# Designing a nanobody against a TIGR02391 family protein

The target is a TIGR02391 family protein from Eubacteriales, possibly a single domain of it: MREDYYDAVFEAAKGLAERVRQITGLSSDGGELFQKAFAKGDPYLFFNSMQTDSEKSEFTGVKELLEAIFHLARNPAAHTPKINWRVEETKALDILTLISFAHKYLDECHRMPNK

The starting nanobody, numbered sequentially along its chain: QVQLQESGGGLVQAGGSLRLSCAASGSTLRLSTMGWYRQAPGKEREFVAGINFLGETNYADSVKGRFTISRDNAKNTVYLQMNSLKPEDTAVYYCAVSRRGFFYPGANARGIIDYWGQGTQVTVSS

Here is the predicted structure of the unmutated complex.
């Protein structure tokens, strides 16, 4: 198997989505998955009480982080098989660090009751 | 394809130590998450320890403080140092590799494991 920084980022992002599906029981993918999982008023998961404005903002922020990671990992230019288009190791490690950070929020997530 | 070969299992008295190794061949796994699962007779395979692509580690509660996972990317090898072994640690230990992400405890992460080793027996006698 060839080491490919783009492939590593893409695979790690898929793992993040798979974890959200496992927590929520949802079968959708990508942005649809995150929008359903973190839907205001009808979410499929939680990691805080969502009682204060700060807690609600954090909840939305995590949804937006997941969406941003997916956009970065699925960049169309990065999917083009060109030898001159590589994700540098440093950028790849930074994106993987964001994915790791997102997983830490998911460690605190639980499936919403009655979902 | 990636092939995983475990070694270092065996019989040990309670309180003893073993060091498991898992060598990967067929490709470079530097950006992969590697780890260990175990399966006792009549039980489901359970997570033991993982080390992700950033070098961060995670452990099952039952082994925290006694087991240490590490990796040597130059050798494509992951290690599990097992100290203070107990009879309940008796199991077949499986090396696992995921290209998809972070190992996490209690997760049904078997769906994200891309490669499994054939297993090595660890038996802890009282």
């Amino acid at each position: 198997m060839r080491e490919d920084y783009y492939d590593a980022v893409f695979e790690a992002a898929k793992g993040l989505a798979e974890r959200v599906r496992q927590i929520t029981g949802l079968s959708s993918d990508g942005g649809e998955l995150f929008q359903k999982a973190f839907a205001k008023g009808d979410p499929y998961l939680f990691f805080n009480s969502m009682q204060t404005d700060s807690e609600k903002s954090e909840f939305t922020g995590v949804k937006e982080l997941l969406e941003a990671i997916f956009h970065l990992a699925r960049n169309p230019a990065a999917h083009t098989p060109k030898i001159n288009w590589r994700v540098e190791e440093t950028k790849a490690l930074d994106i993987l660090t964001l994915i790791s950070f997102a997983h830490k929020y998911l460690d605190e997530c639980h499936r919403m009751p009655n979902k | 394809q990636v092939q995983l070969q475990e070694s270092g299992g065996g019989l040990v008295q309670a309180g003893g130590s073993l060091r498991l190794s898992c060598a990967a061949s067929g490709s470079t796994l530097r950006l992969s998450t590697m780890g260990w699962y175990r399966q006792a007779p009549g039980k489901e395979r359970e997570f033991v320890a993982g080390i992700n692509f950033l070098g961060e580690t995670n452990y099952a509660d039952s082994v925290k403080g006694r087991f240490t996972i590490s990796r040597d990317n130059a050798k494509n090898t992951v290690y599990l140092q097992m100290n203070s072994l107990k009879p309940e640690d008796t199991a077949v230990y499986y090396c696992a590799v995921s290209r998809r992400g972070f190992f996490y405890p209690g997760a049904n992460a078997r769906g994200i494991i891309d490669y499994w080793g054939q297993g090595t027996q660890v038996t802890v006698s009282s």

All structures and changes in binding described here are computed predictions, not measurements.

## Across the binding loops

Q: In the first trial, which way does predicted affinity move with the binder mutations S to K at position 27 and F to W at position 102?

A: It stays about level, so the starting design remains the parent, the running best. Position 27 in CDR1 has no lasting target contact either way. In CDR3, F102 rests against target H103, and the larger W also reaches S100. Meanwhile, target Q22 loses a hydrogen bond from binder Y104 and gains one from the backbone of R110.

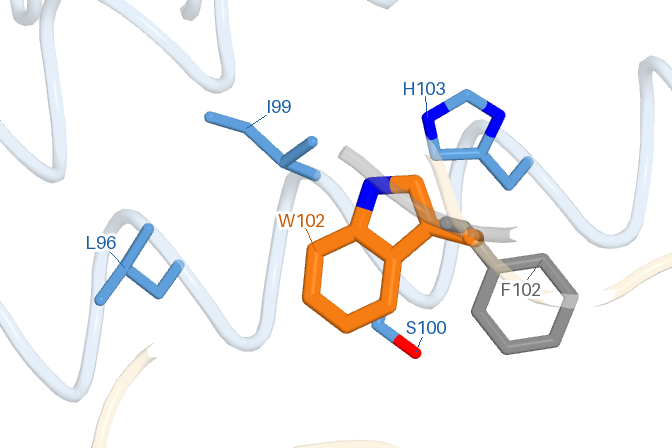
F to W at position 102 near target S100 and H103, with the old side chain gray, the new one orange and target residues blue. Only one of the repeated predictions is pictured each time, with dashes for its possible hydrogen bonds; the description keeps to bonds found in a majority of the models.

Q: Are R to Q at position 30, F to Y at 53 and R to H at 100 tolerated together?

A: No, predicted affinity falls sharply, and the variant cannot be placed reliably. In the parent, R30 hydrogen-bonds to target Y5 and forms a salt bridge with E89, F53 in CDR2 touches target L96, and R100 pairs with target E11. Losing those charge pairs may contribute.

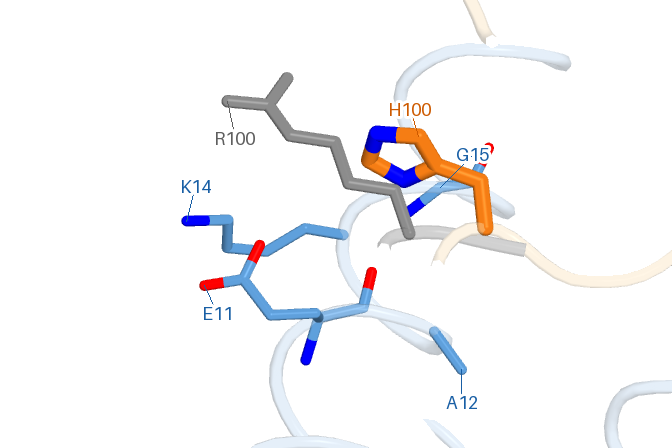
R to H at position 100, near target E11, K14 and G15.

Q: Do L to M at position 31 and R to F at 100 help, hurt or make no difference?

A: They hurt predicted binding, and the binding mode becomes uncertain. Binder L31 lies against target Y5 and A8, where flexible methionine may fit differently. Phenylalanine cannot reproduce R100's salt bridge to target E11, though either mutation could be responsible.

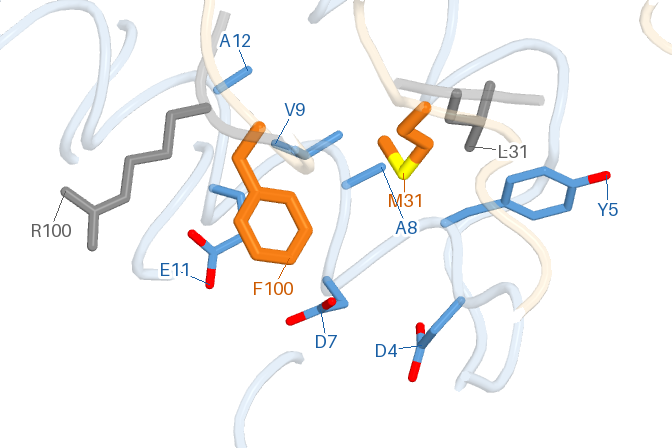
R to F at position 100 and L to M at 31, near target Y5, A8 and E11.

Q: How would you describe the impact of L to F at position 29, Y to S at 104 and N to L at 108?

A: Strongly negative in the prediction, with no dependable complex. Binder L29 has no regular target partner, but Y104 leans on target R19 and hydrogen-bonds to Q22, which N108 also binds through a backbone hydrogen bond. Serine plausibly leaves bare the surface that the ring covers.

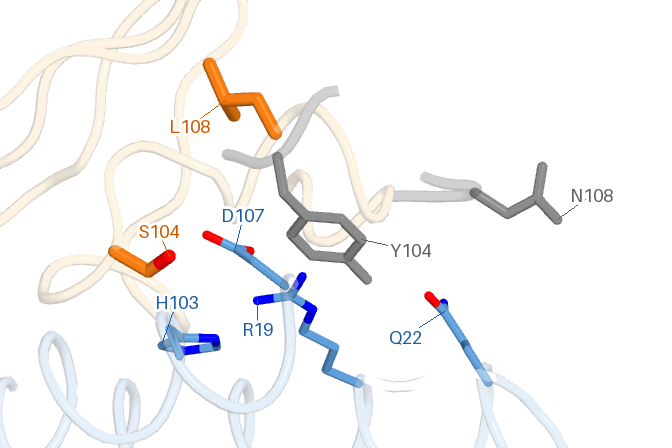
Y to S at position 104 and N to L at 108, near target R19 and Q22.

Q: What is the verdict on L to Q at both positions 31 and 54, with N to L at 108?

A: Highly detrimental to modelled binding, and the placement is unresolved. The parent's L31 meets target Y5 and A8, and its L54 meets target T97. Polar amides may suit these packing roles poorly, although the change at 108, beside target Q22, confounds that reading.

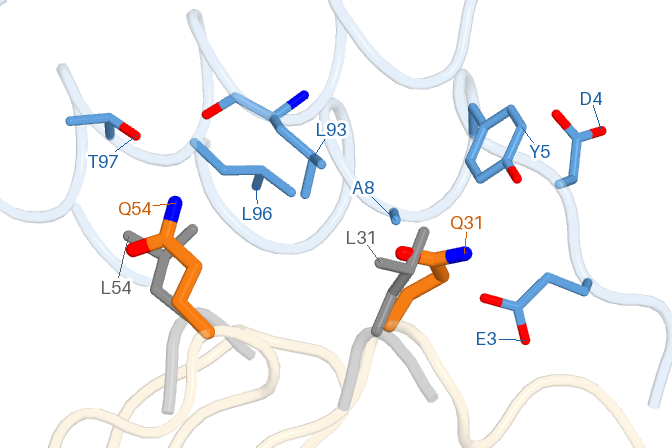
L to Q at positions 31 and 54, near target Y5, A8, L96 and T97.

## CDR3 and its neighbouring loops

Q: Where does predicted affinity go with L to F at position 54 and Y to W at 104?

A: Upward, and this variant becomes the parent. F54 keeps leucine's contact with target T97 and adds L96. W104 lacks tyrosine's hydrogen bond to target Q22 but spreads across E18, R19 and H103, while binder R100 settles against target G15. Broad rings probably cover these helical surfaces better, though the credit cannot be divided.

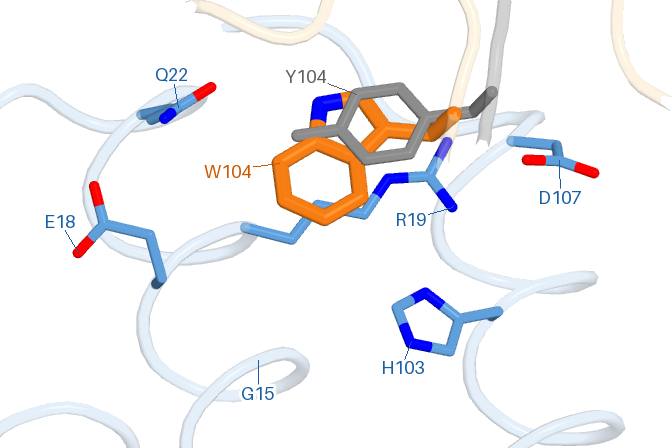
Y to W at position 104, near target E18, R19, Q22 and H103.

Q: Can the binder take T to Y at position 28, E to G at 56 and W to R at 104 without losing affinity?

A: No, the predicted loss is large, and no trustworthy arrangement emerges. Binder T28 only grazes target E3. Glycine removes the side chain with which E56 hydrogen-bonds to target S100 and pairs with K104. Arginine at 104 would put a positive charge near target R19, another possible cost.

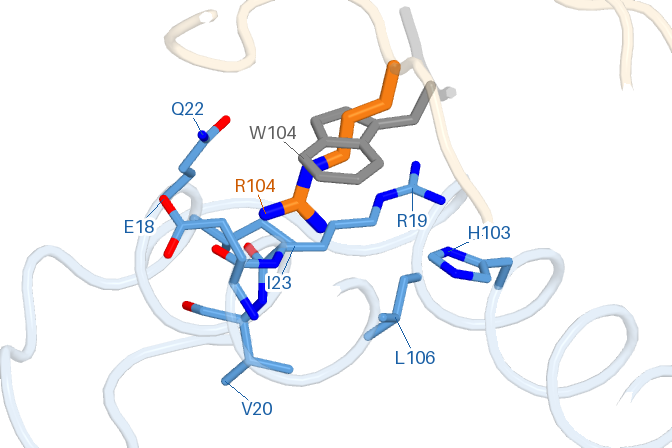
W to R at position 104, near target E18, R19 and H103.

Q: How do you rate R to Q at position 110 with I to L at 112: helpful, harmful or neutral?

A: Harmful to predicted binding. The backbone hydrogen bond from position 110 to target Q22 disappears, and binder R100 no longer rests on target G15. L112 still touches target E18, as isoleucine does. Since glutamine has the same backbone atoms, the loop may have shifted.

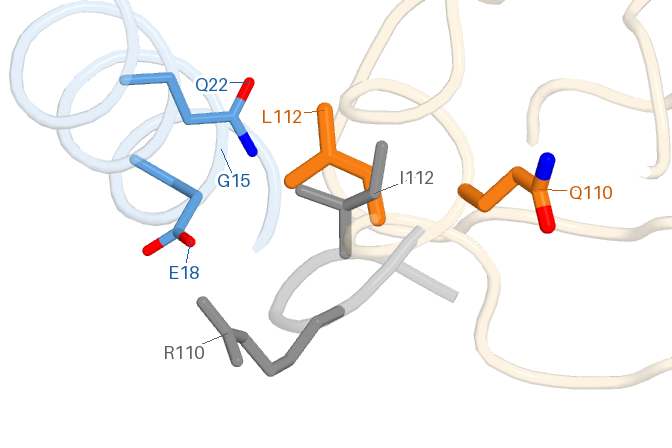
I to L at position 112 and R to Q at 110, near target G15, E18 and Q22.

Q: What impact do R to I at position 30 and R to H at 99 have on binding?

A: A very negative one is predicted, without a clear docking position. In the parent, R30 lies along target Y5 and hydrogen-bonds to it, while R99 lies against target E11. Isoleucine offers neither a side-chain hydrogen bond nor a flat face, and mostly neutral histidine may complement the glutamate less well.

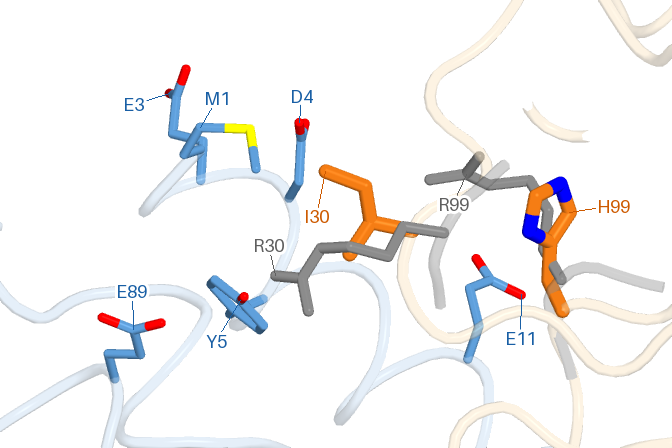
R to I at position 30 and R to H at 99, near target Y5 and E11.

Q: And the verdict on S to K at position 27, L to N at 31 and R to F at 99?

A: Very detrimental to computed binding, with the complex left in doubt. K27 appeared in the first trial without evident harm, so suspicion falls on the others. Asparagine replaces a leucine nestled among target E3, Y5 and A8, and phenylalanine removes the positive charge beside target E11.

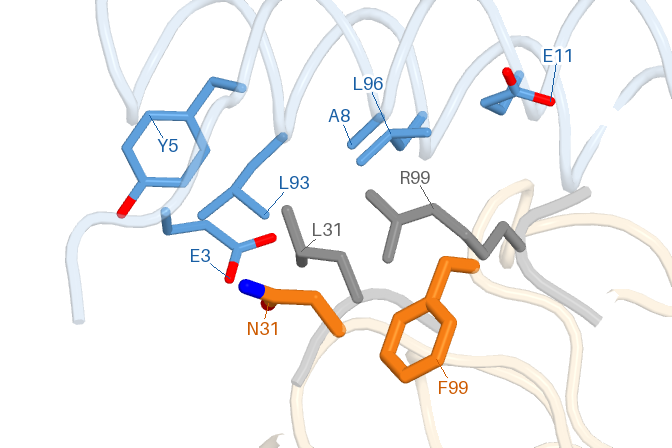
L to N at position 31 and R to F at 99, near target Y5, A8 and E11.

## The edges of the interface

Q: In which direction do T to S at position 28, F to L at 53 and R to K at 99 move predicted affinity?

A: Upward, and all are carried into a new parent. S28 turns a glancing contact with target E3 into a hydrogen bond. L53 only brushes target L96, so a ring seems dispensable there. K99 keeps both the positive charge and the contact with target E11. The hydrogen bond may help, but it is not tested alone.

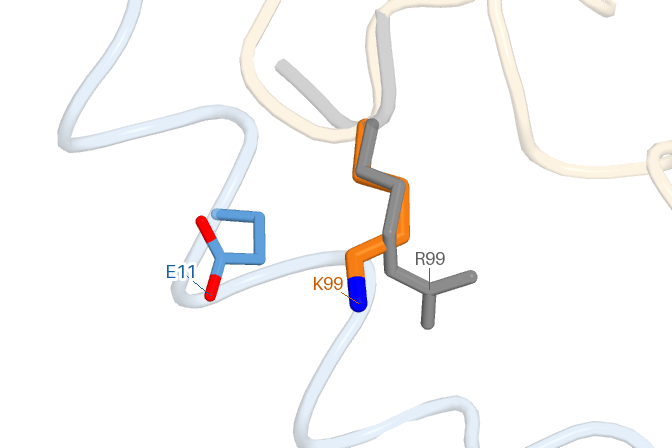
R to K at position 99, beside target E11.

Q: Does the binder tolerate T to A at position 33 and I to V at 113?

A: Yes, and predicted affinity improves greatly, making this the parent. Neither position, in CDR1 or CDR3, holds a steady target contact before or after, so contacts do not explain the gain. Smaller side chains might let the loops sit more favorably.

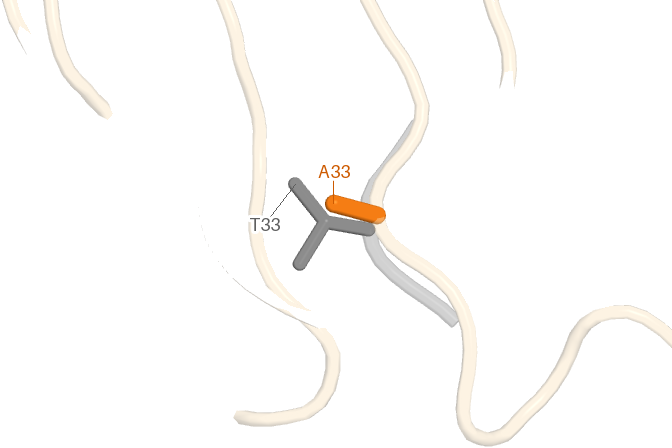
T to A at position 33, with no target residue close enough to be drawn.

## The contacts of CDR1 and the central loop

Q: Would you rate R to F at position 30 and N to Y at 108 as a help, a harm or neutral?

A: Roughly neutral in the prediction, so the parent stays. F30 rests on target Y5 but gives up arginine's hydrogen bond to it and a salt bridge, now with E3. Binder S28 also loses its bond to target E3. Y108 keeps the backbone hydrogen bond to target Q22 and adds packing there. Ring contacts may offset the polar losses.

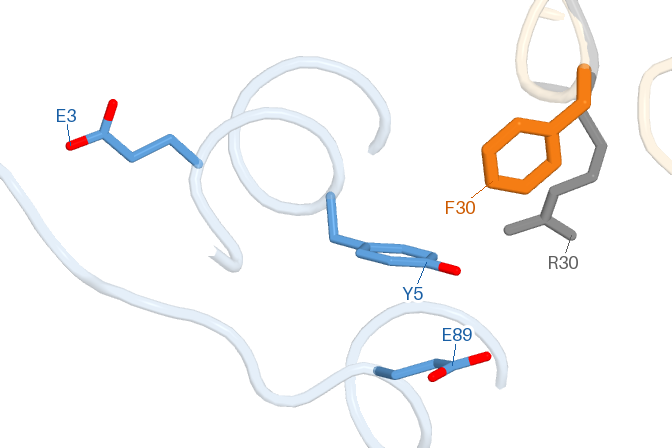
R to F at position 30, near target E3, Y5 and E89.

Q: How is binding affected by F to H at position 54, R to H at 100 and F to L at 102?

A: Very negatively, as modelled, and the placement is unreliable. The parent's F54 covers target L96, T97 and S100, and its F102 sits among target A12, I99, S100 and H103. Its R100 runs along target E11, K14 and G15. Hydrophobic coverage and the E11 salt bridge probably suffer together.

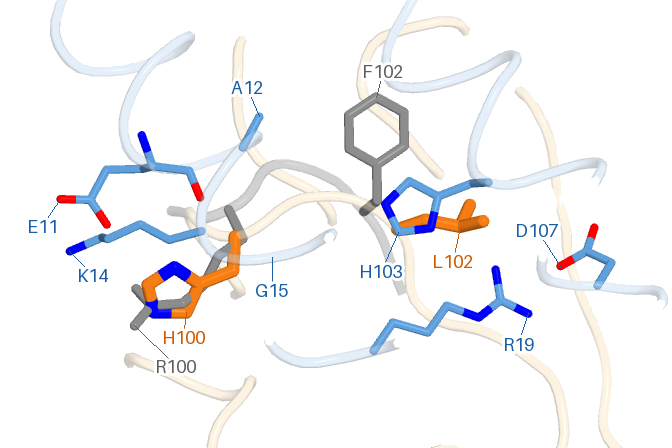
R to H at position 100 and F to L at 102, near target E11, A12 and H103.

Q: What verdict do R to S at position 30, W to I at 104 and I to V at 112 receive?

A: Severely detrimental to predicted binding, with no convincing complex. Each side chain shrinks: R30 reaches target E3 and Y5, W104 covers target R19 and H103, and I112 touches target E18. The replacements may simply fall short of these partners.

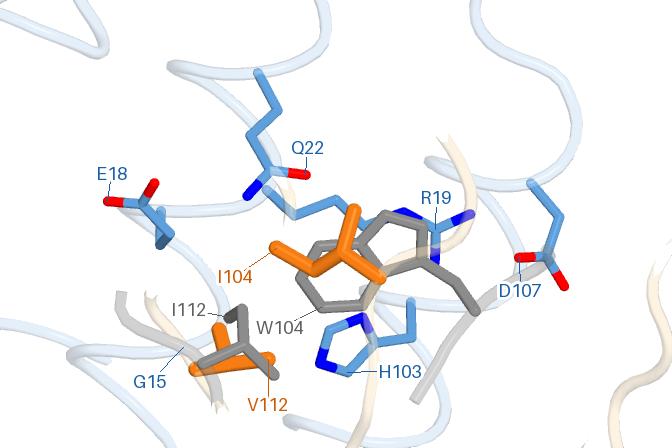
W to I at position 104 and I to V at 112, near target E18, R19 and H103.

## What the target asks of a binder

The best design is the parent from trial 12, with S28, A33, L53, F54, K99, W104 and V113 in place of the starting residues. Its interface is modelled with confidence, and it is predicted to bind far better than the start.

Its sequence: QVQLQESGGGLVQAGGSLRLSCAASGSSLRLSAMGWYRQAPGKEREFVAGINLFGETNYADSVKGRFTISRDNAKNTVYLQMNSLKPEDTAVYYCAVSKRGFFWPGANARGIVDYWGQGTQVTVSS

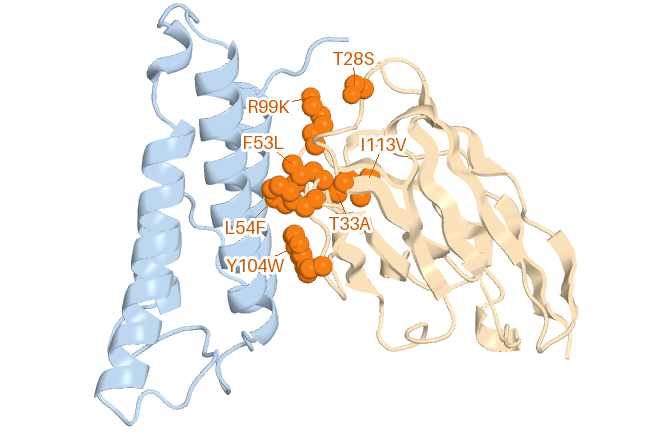
The final complex, with the target pale blue, the binder pale orange and side chains that differ from the start as orange spheres.

The predictions favor aromatic binder residues over the target's helices: F54 on L96 and T97, F or W at 102 by H103, and W104 on R19 and H103. They favor positive charges at binder 99 and 100 beside target E11, even with target K14 nearby, and binder E56 opposite target S100 and K104.

Near target E3 and Y5, the favored binder residues are S28, L31 and either R30 or, in combination with Y108, F30. CDR3 does best keeping its backbone hydrogen bonds to target Q22 and I112 against target E18, with the smaller A33 and V113 away from the target.

Because mutations come in groups, these preferences are inferences. They argue against polar replacements at binder 31 and 54, non-aromatic residues at 104, and removing the charges at 56, 99 or 100.